Scientist: The target is a GNAT superfamily N-acetyltransferase from Armatimonas.

Target sequence: MFTIKETSADSLLALRWRVLRPGRPESTTHFPGDDLPTTRHFAALDQKGEVIGCASVLEADSRLQLRGMATAPEWQGKGVGRAVLEAVHQYASHRALPLWCNARVSAVGFYEKNGWQVEGDRFEVPDVGPHYKMHYVTGRLPGPESPRLMPPTTKRPEAA

Starting nanobody sequence: QLQLVESGGGLVQAGGSLRLSCTASGFGRSMGWFRQGPGKEREFVASIIGFLGITYYADSVKGRFTISRDNAKNTLYLQMNSLKSEDTAVYYCAASSEYTVGFEKFYDYWGKGTRVTVSS

Computed backbone of the complex, before any changes:
Amino acid sequence: MFTIKETSADSLLALRWRVLRPGRPESTTHFPGDDLPTTRHFAALDQKGEVIGCASVLEADSRLQLRGMATAPEWQGKGVGRAVLEAVHQYASHRALPLWCNARVSAVGFYEKNGWQVEGDRFEVPDVGPHYKMHYVTGRLPGPESPRLMPPTTKRPEAA
Amino acid sequence: QLQLVESGGGLVQAGGSLRLSCTASGFGRSMGWFRQGPGKEREFVASIIGFLGITYYADSVKGRFTISRDNAKNTLYLQMNSLKSEDTAVYYCAASSEYTVGFEKFYDYWGKGTRVTVSS
């Protein structure tokens, strides 16, 4: 059991360290632009409120960059990463901005299964490894297939 | 107000199948099925979340039950196969404005339930 919440960068640092920066200094878990007011952070929380999945979205040049995508190893294969990604897709749809990322080669299949497409050639990221630039295909945005909840009288809808 | 109406419950022999339907006036970011057996607390059965329709199941029903939805008809389904006496319960359709799996407290809208009785 888990739920997706928008959160702060500080709440993601432990998971980023464990999954994305293992064996490296904790300072490497802070990403440039994490504290910008336009940067959004998403977490999957378990029953105890522990962060088991995360992603962040940076706004620059009228585009949204997904980065820092991670899932705790004990939660892999349970749909946590896809659920975090769905929240990101909804945010991008709300903003009506292009969504892109630099994906590790090992993660390309995950993104392709979720409506992303490789753009250009493979490149090397120093100290991290081979990557592809990828973008989310806007023609596959969930608009026509997306359920829209009738506004509840007691709960706030997604902010406009 | 979001309206949820379950149907398709009934009496079925063990090993049989039923399909439950939930007609909704609209969908939440999460849609789910919960059930309450005699003298038990209500428990999670299955959920479907987001635009991609990612599905989750309680361990007790994995491989036997399938959740699905038809967005054009605003209808949620639960296909229940290989039914057991332990599956006897009132089944509830529920909706959430959150992306949530199994946390009953985040489900804001509930149907009145449909009764399923599995006889041996």

Every structure and effect here is computed by prediction rather than measured.

How does editing the binder's Thr100 to Asn change affinity for the target?

Colleague: It probably lowers it. Thr100 rests against the target's Thr3. The Asn variant has no reliably predicted placement, so contacts cannot explain the drop. We keep Thr.

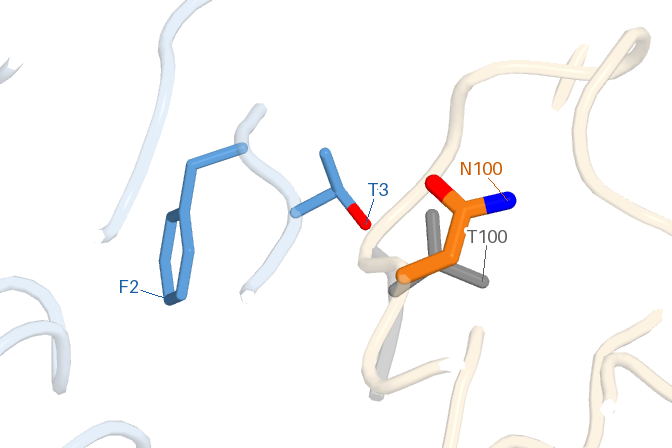
Binder Thr100 to Asn, with the old side chain gray, the new one orange, and target Phe2 and Thr3 blue. In every panel, a dashed line is a polar contact in that particular model; a bond that most other predictions lack is treated as absent in the text.

Scientist: Rate the binder's Asp108 to Tyr as positive, negative, or null for affinity.

Colleague: Negative, most likely. Asp108 forms a salt bridge with the target's Lys155, which neutral Tyr cannot do. That may be the cost, though the variant's structure is too uncertain to tell. The start remains the running best.

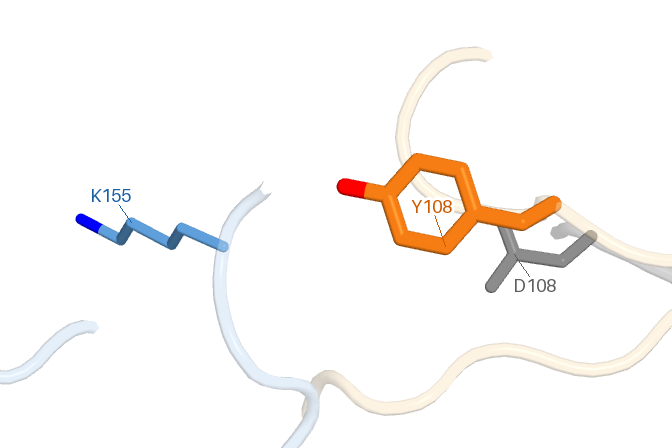
Binder Asp108 to Tyr, beside target Lys155.

Scientist: Does the binder's Phe103 to Ile leave binding unchanged?

Colleague: No, predicted binding goes up sharply. Phe touches the target's Met1, Phe2, Thr3, Asp46 and Gln47, and Ile keeps all but Asp46. The binder also shifts: its Phe27 gains a backbone hydrogen bond with target Met150, and its Arg29 and Asn71 reach target Pro152 and Ser146. Meanwhile, its Phe51 leaves target Gln90, and its Leu52 loses a backbone hydrogen bond to target Glu86. The smaller side chain may let the whole binder settle better. Ile103 carries forward.

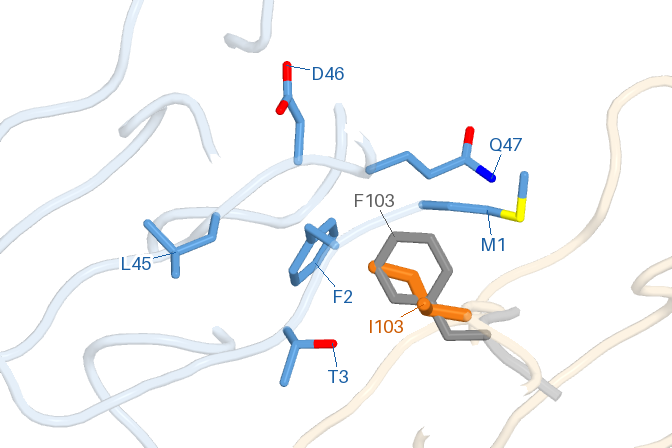
Binder Phe103 to Ile, among target Met1, Phe2, Thr3, Asp46 and Gln47.

Scientist: With binder edits Phe51 to Arg and Tyr99 to Phe, does the variant retain less affinity than the running best?

Colleague: No, it is predicted to hold more. Position 51 keeps its backbone hydrogen bond to target Glu86, and trades packing against target Pro142 and Ser146 for a hydrogen bond to Ser93. Like Tyr, Phe99 pairs its backbone with target Ile4 and lies against Ile4, Glu86, Ala87 and Gln90. Binder Leu52 regains its bond to Glu86, while binder Phe27 loses its bond to Met150. This step cannot divide the credit, and both edits carry forward.

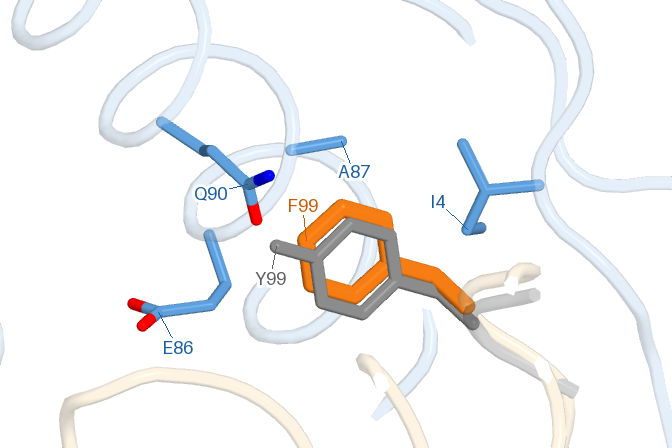
Binder Tyr99 to Phe, among target Ile4, Glu86, Ala87 and Gln90.

Scientist: What does the binder's Tyr56 to Arg do to affinity?

Colleague: It probably lowers it a great deal. Tyr56 lies against the target's Phe2 and Gly79 and hydrogen bonds to the Gly79 backbone. A flexible, charged Arg plausibly cannot replace that flat ring, although there is no dependable structure to confirm it. Tyr stays.

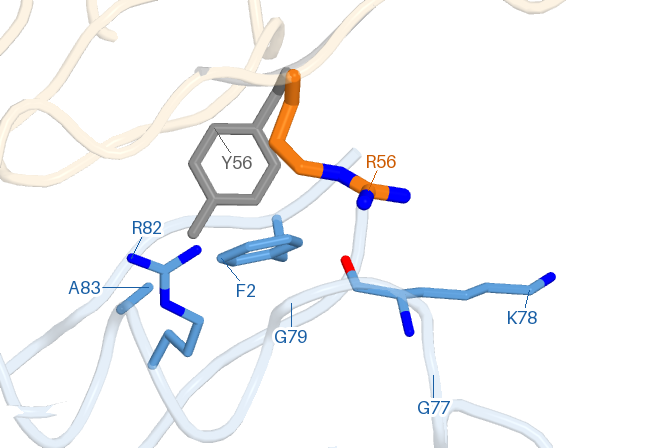
Binder Tyr56 to Arg, laid onto the earlier design's pose, near target Phe2, Gly79 and Arg82.

Scientist: Is returning the binder's Phe99 to Tyr positive, negative, or null?

Colleague: Negative, most likely. The ring keeps its neighbours and the backbone gains a hydrogen bond to target Thr3, but binder Arg51 and Leu52 lose their bonds to target Ser93 and Glu86, respectively. The added hydroxyl may disturb the fit along that helix. This step isolates position 99 and favors keeping Phe.

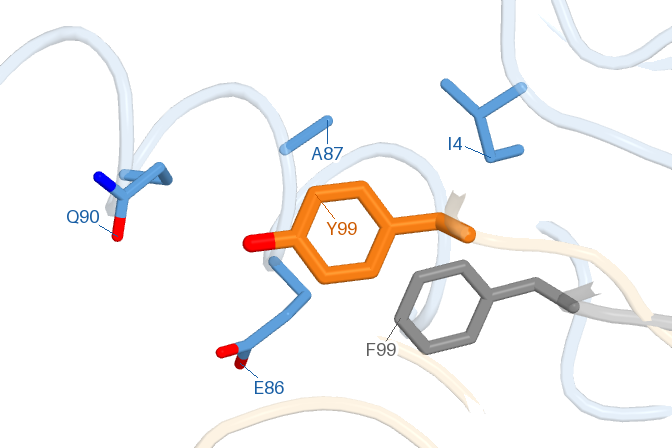
Binder Phe99 to Tyr, among target Ile4, Glu86, Ala87 and Gln90.

Scientist: Is binding unchanged by the binder's Ile54 to Gln?

Colleague: No, modelled binding goes down. Ile54 sits against the target's helical Arg82 and Glu86. Gln hydrogen bonds to Arg82 but leaves Glu86, and binder Leu52 loses its bond there too. Charged residues have nonpolar stems, which may suit Ile better, and we keep it.

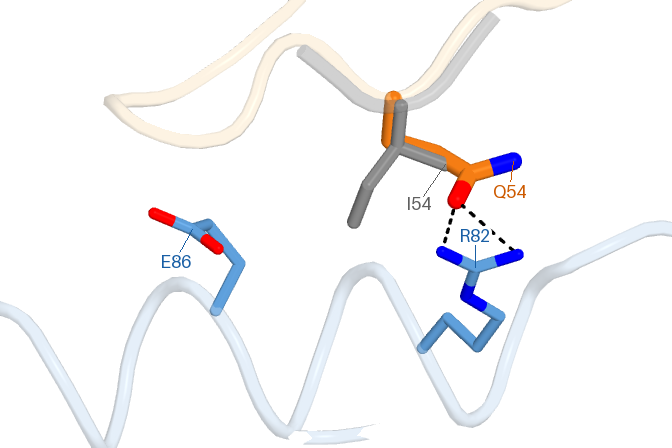
Binder Ile54 to Gln, beside target Arg82 and Glu86.

Scientist: Does a binder with Arg51 to Met and Val101 to Tyr retain less affinity than the running best?

Colleague: Yes, far less, by prediction. Met51 exchanges hydrogen bonds to target Glu86 and Ser93 for packing against Gln90, Pro142 and Leu149. Tyr101 keeps the backbone pairing with target Phe2 and reaches target Ala83, which binder Ile49 no longer touches. Lost polar contacts, crowding by the ring, or both could be responsible. Neither edit is kept.

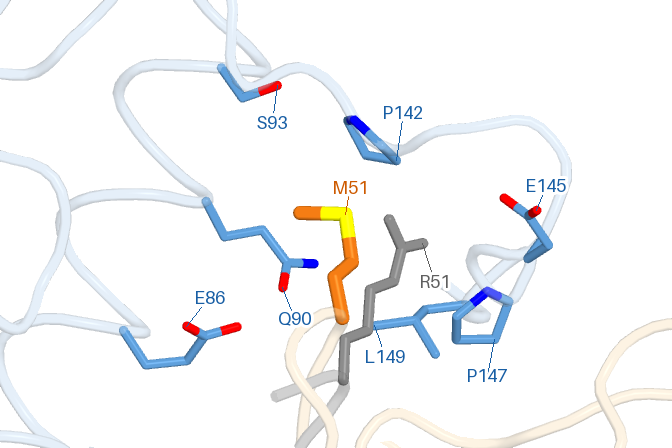
Binder Arg51 to Met, near target Glu86, Gln90, Ser93, Pro142 and Leu149.

Scientist: How does the binder's Thr100 to Ile change affinity?

Colleague: It probably lowers it steeply. In the running best, Thr100 both touches and hydrogen bonds to target Thr3. Ile keeps only the packing, and binder Glu98 and Phe106 lose their salt bridge and packing with target Lys5. Since polar Asn also fares worse, Thr's compact shape and hydroxyl may both matter. Thr stays.

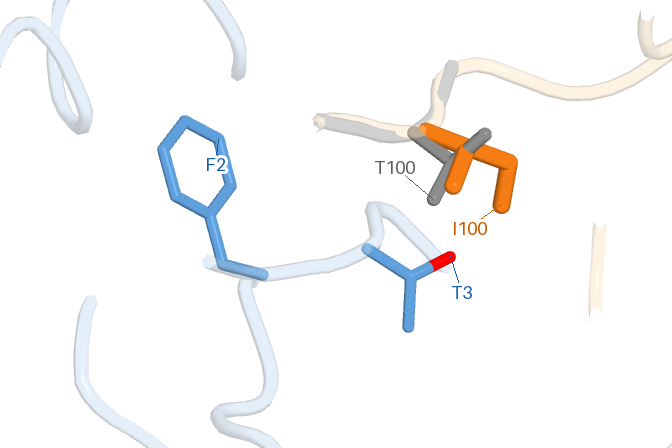
Binder Thr100 to Ile, with the old binder laid onto the new pose, beside target Phe2 and Thr3.

Scientist: Rate the binder's Ile54 to Asn as positive, negative, or null.

Colleague: Negative, most likely. Asn still touches target Arg82 and replaces packing against Glu86 with a hydrogen bond. Other hydrogen bonds appear elsewhere, yet, as with Gln, they seem not to repay the lost nonpolar contact. Ile remains.

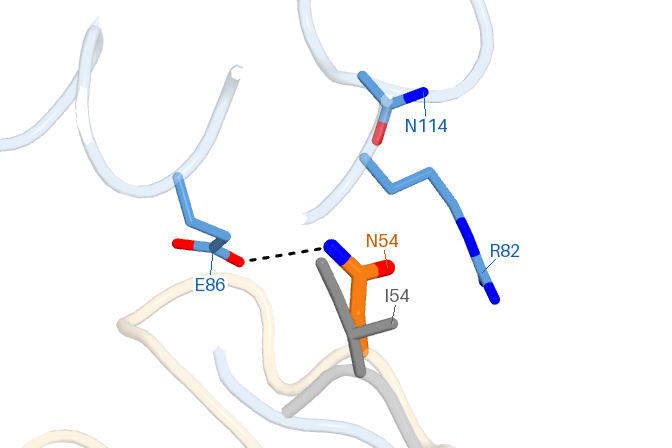
Binder Ile54 to Asn, near target Arg82, Glu86 and Asn114.

Scientist: Does the binder's Ile54 to Leu leave binding unchanged?

Colleague: Yes, predicted binding is about the same. Leu covers both target Arg82 and Glu86, as Ile does, which supports a preference for an aliphatic side chain. The running best keeps Ile.

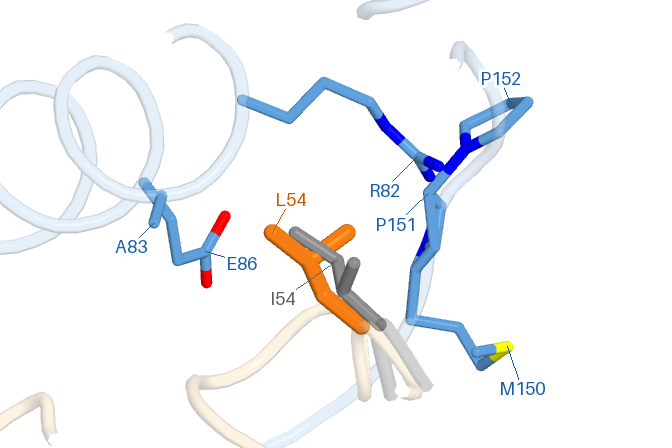
Binder Ile54 to Leu, near target Arg82, Ala83 and Glu86.

Scientist: Do Arg29 to Ser and Val101 to Ile leave the binder with less affinity than the running best?

Colleague: Yes, it is expected to retain less. Arg29 leans on target Gln90, whereas Ser only grazes Gln90 and Met150. Ile101 preserves Val's packing and backbone bond with target Phe2. Shorter reach at 29 or extra bulk at 101 might hurt, but this step cannot separate them. Both are dropped.

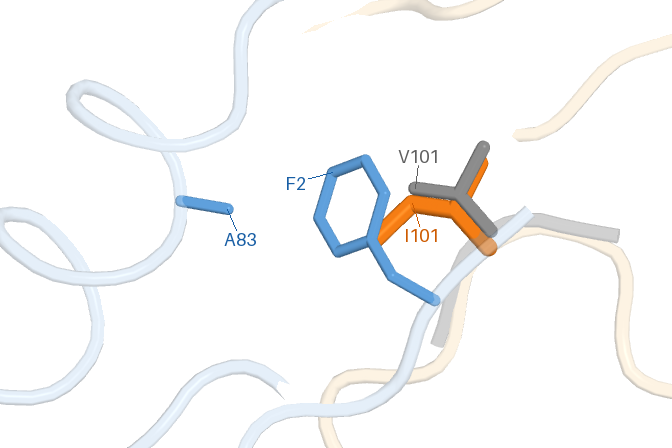
Binder Val101 to Ile, beside target Phe2 and Ala83.

Scientist: How do the binder's Tyr56 to His and Ile103 to Val together change affinity?

Colleague: They probably lower it greatly. His56 keeps Tyr's contacts with target Phe2 and Gly79, while Val103 keeps target Met1 and Phe2 but loses Gln47. Both smaller side chains may fit less snugly, though the contacts hardly explain so large a drop. Neither carries forward.

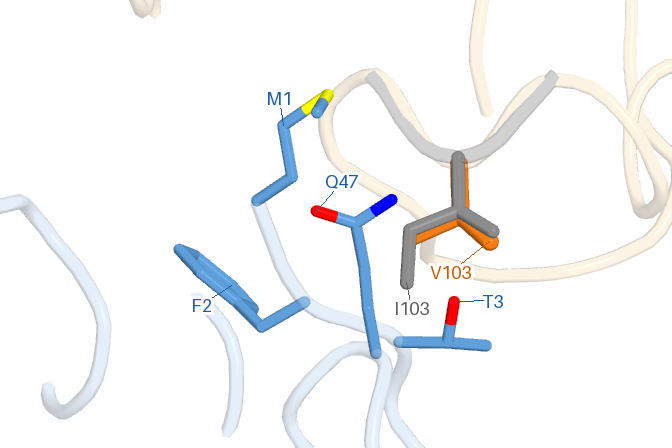
Binder Ile103 to Val, with the old binder laid onto the new pose, near target Met1, Phe2, Thr3 and Gln47.

Scientist: Would you rate the binder's Leu52 to Arg positive, negative, or null?

Colleague: Positive, most likely. Leu touches target Glu86 and Pro142. Arg gives up Pro142, keeps the packing and backbone bond with Glu86, and adds a salt bridge to it, plus a hydrogen bond to target Asn114. Its length and positive charge appear to suit this polar patch. Arg52 joins the running best.

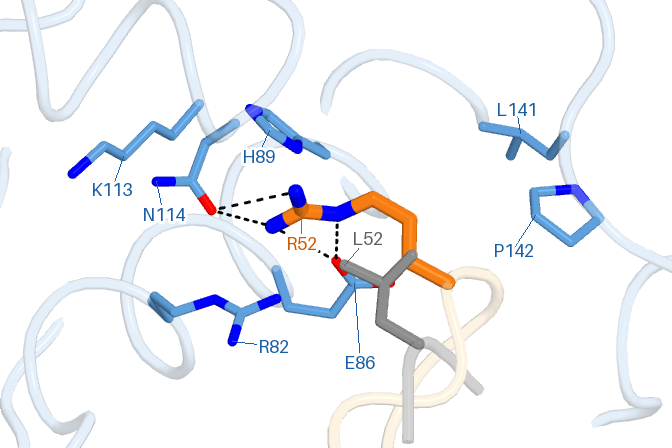
Binder Leu52 to Arg, near target Glu86, Asn114 and Pro142.

Scientist: Does the binder's Tyr109 to Trp leave binding unchanged?

Colleague: Yes, roughly unchanged in the prediction. Tyr only brushes target Met150 and Pro151, while Trp meets Pro157. Contact with this terminal loop seems to add little, and Tyr stays.

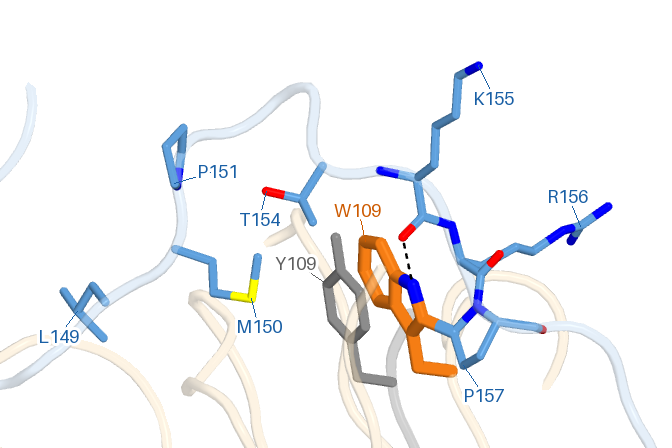
Binder Tyr109 to Trp, near target Met150, Pro151 and Pro157.

Scientist: Which design is best overall?

Colleague: The one combining Phe51 to Arg, Leu52 to Arg, Tyr99 to Phe and Phe103 to Ile. It is predicted to bind far better than the start, with a confidently modelled interface.

Its sequence: QLQLVESGGGLVQAGGSLRLSCTASGFGRSMGWFRQGPGKEREFVASIIGRRGITYYADSVKGRFTISRDNAKNTLYLQMNSLKSEDTAVYYCAASSEFTVGIEKFYDYWGKGTRVTVSS

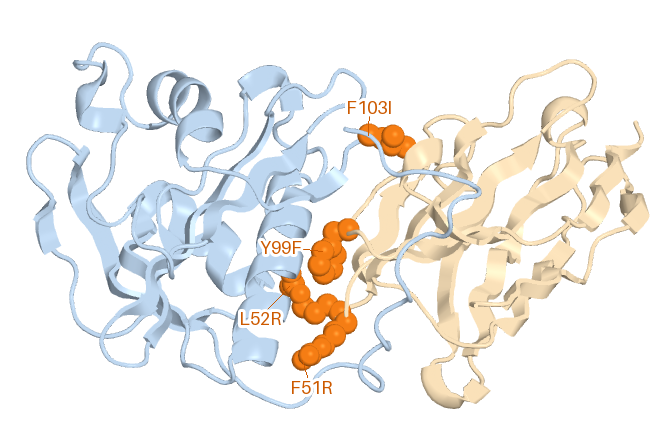
The final complex, with the target pale blue, the binder pale orange, and side chains that differ from the start as orange spheres.

Scientist: What does this target want from a binder?

Colleague: The predictions favor gripping the target's N-terminal strand and the helix around Glu86 together. Along the strand, binder Phe99 and Val101 pair backbones with the target, Thr100 hydrogen bonds to target Thr3, and Glu98 meets target Lys5. The preferred binder has a ring without a hydroxyl at 99 and a medium-sized, branched side chain at 103.

At the helix, the predictions favor Arg at binder position 52 and Ile or Leu at 54, with Tyr56 against the neighbouring target Gly79. Binder Arg51 offers a backbone bond to Glu86, though its side chain's value is never isolated.

They disfavor binder amides at 54, Asn or Ile at 100, Arg at 56 and, in the starting design, Tyr at 108. Enlarging Val101, or shrinking Tyr56 and Ile103, looks risky on the evidence of paired edits alone. A new hydrogen bond seems most useful when the packing on the helix survives with it.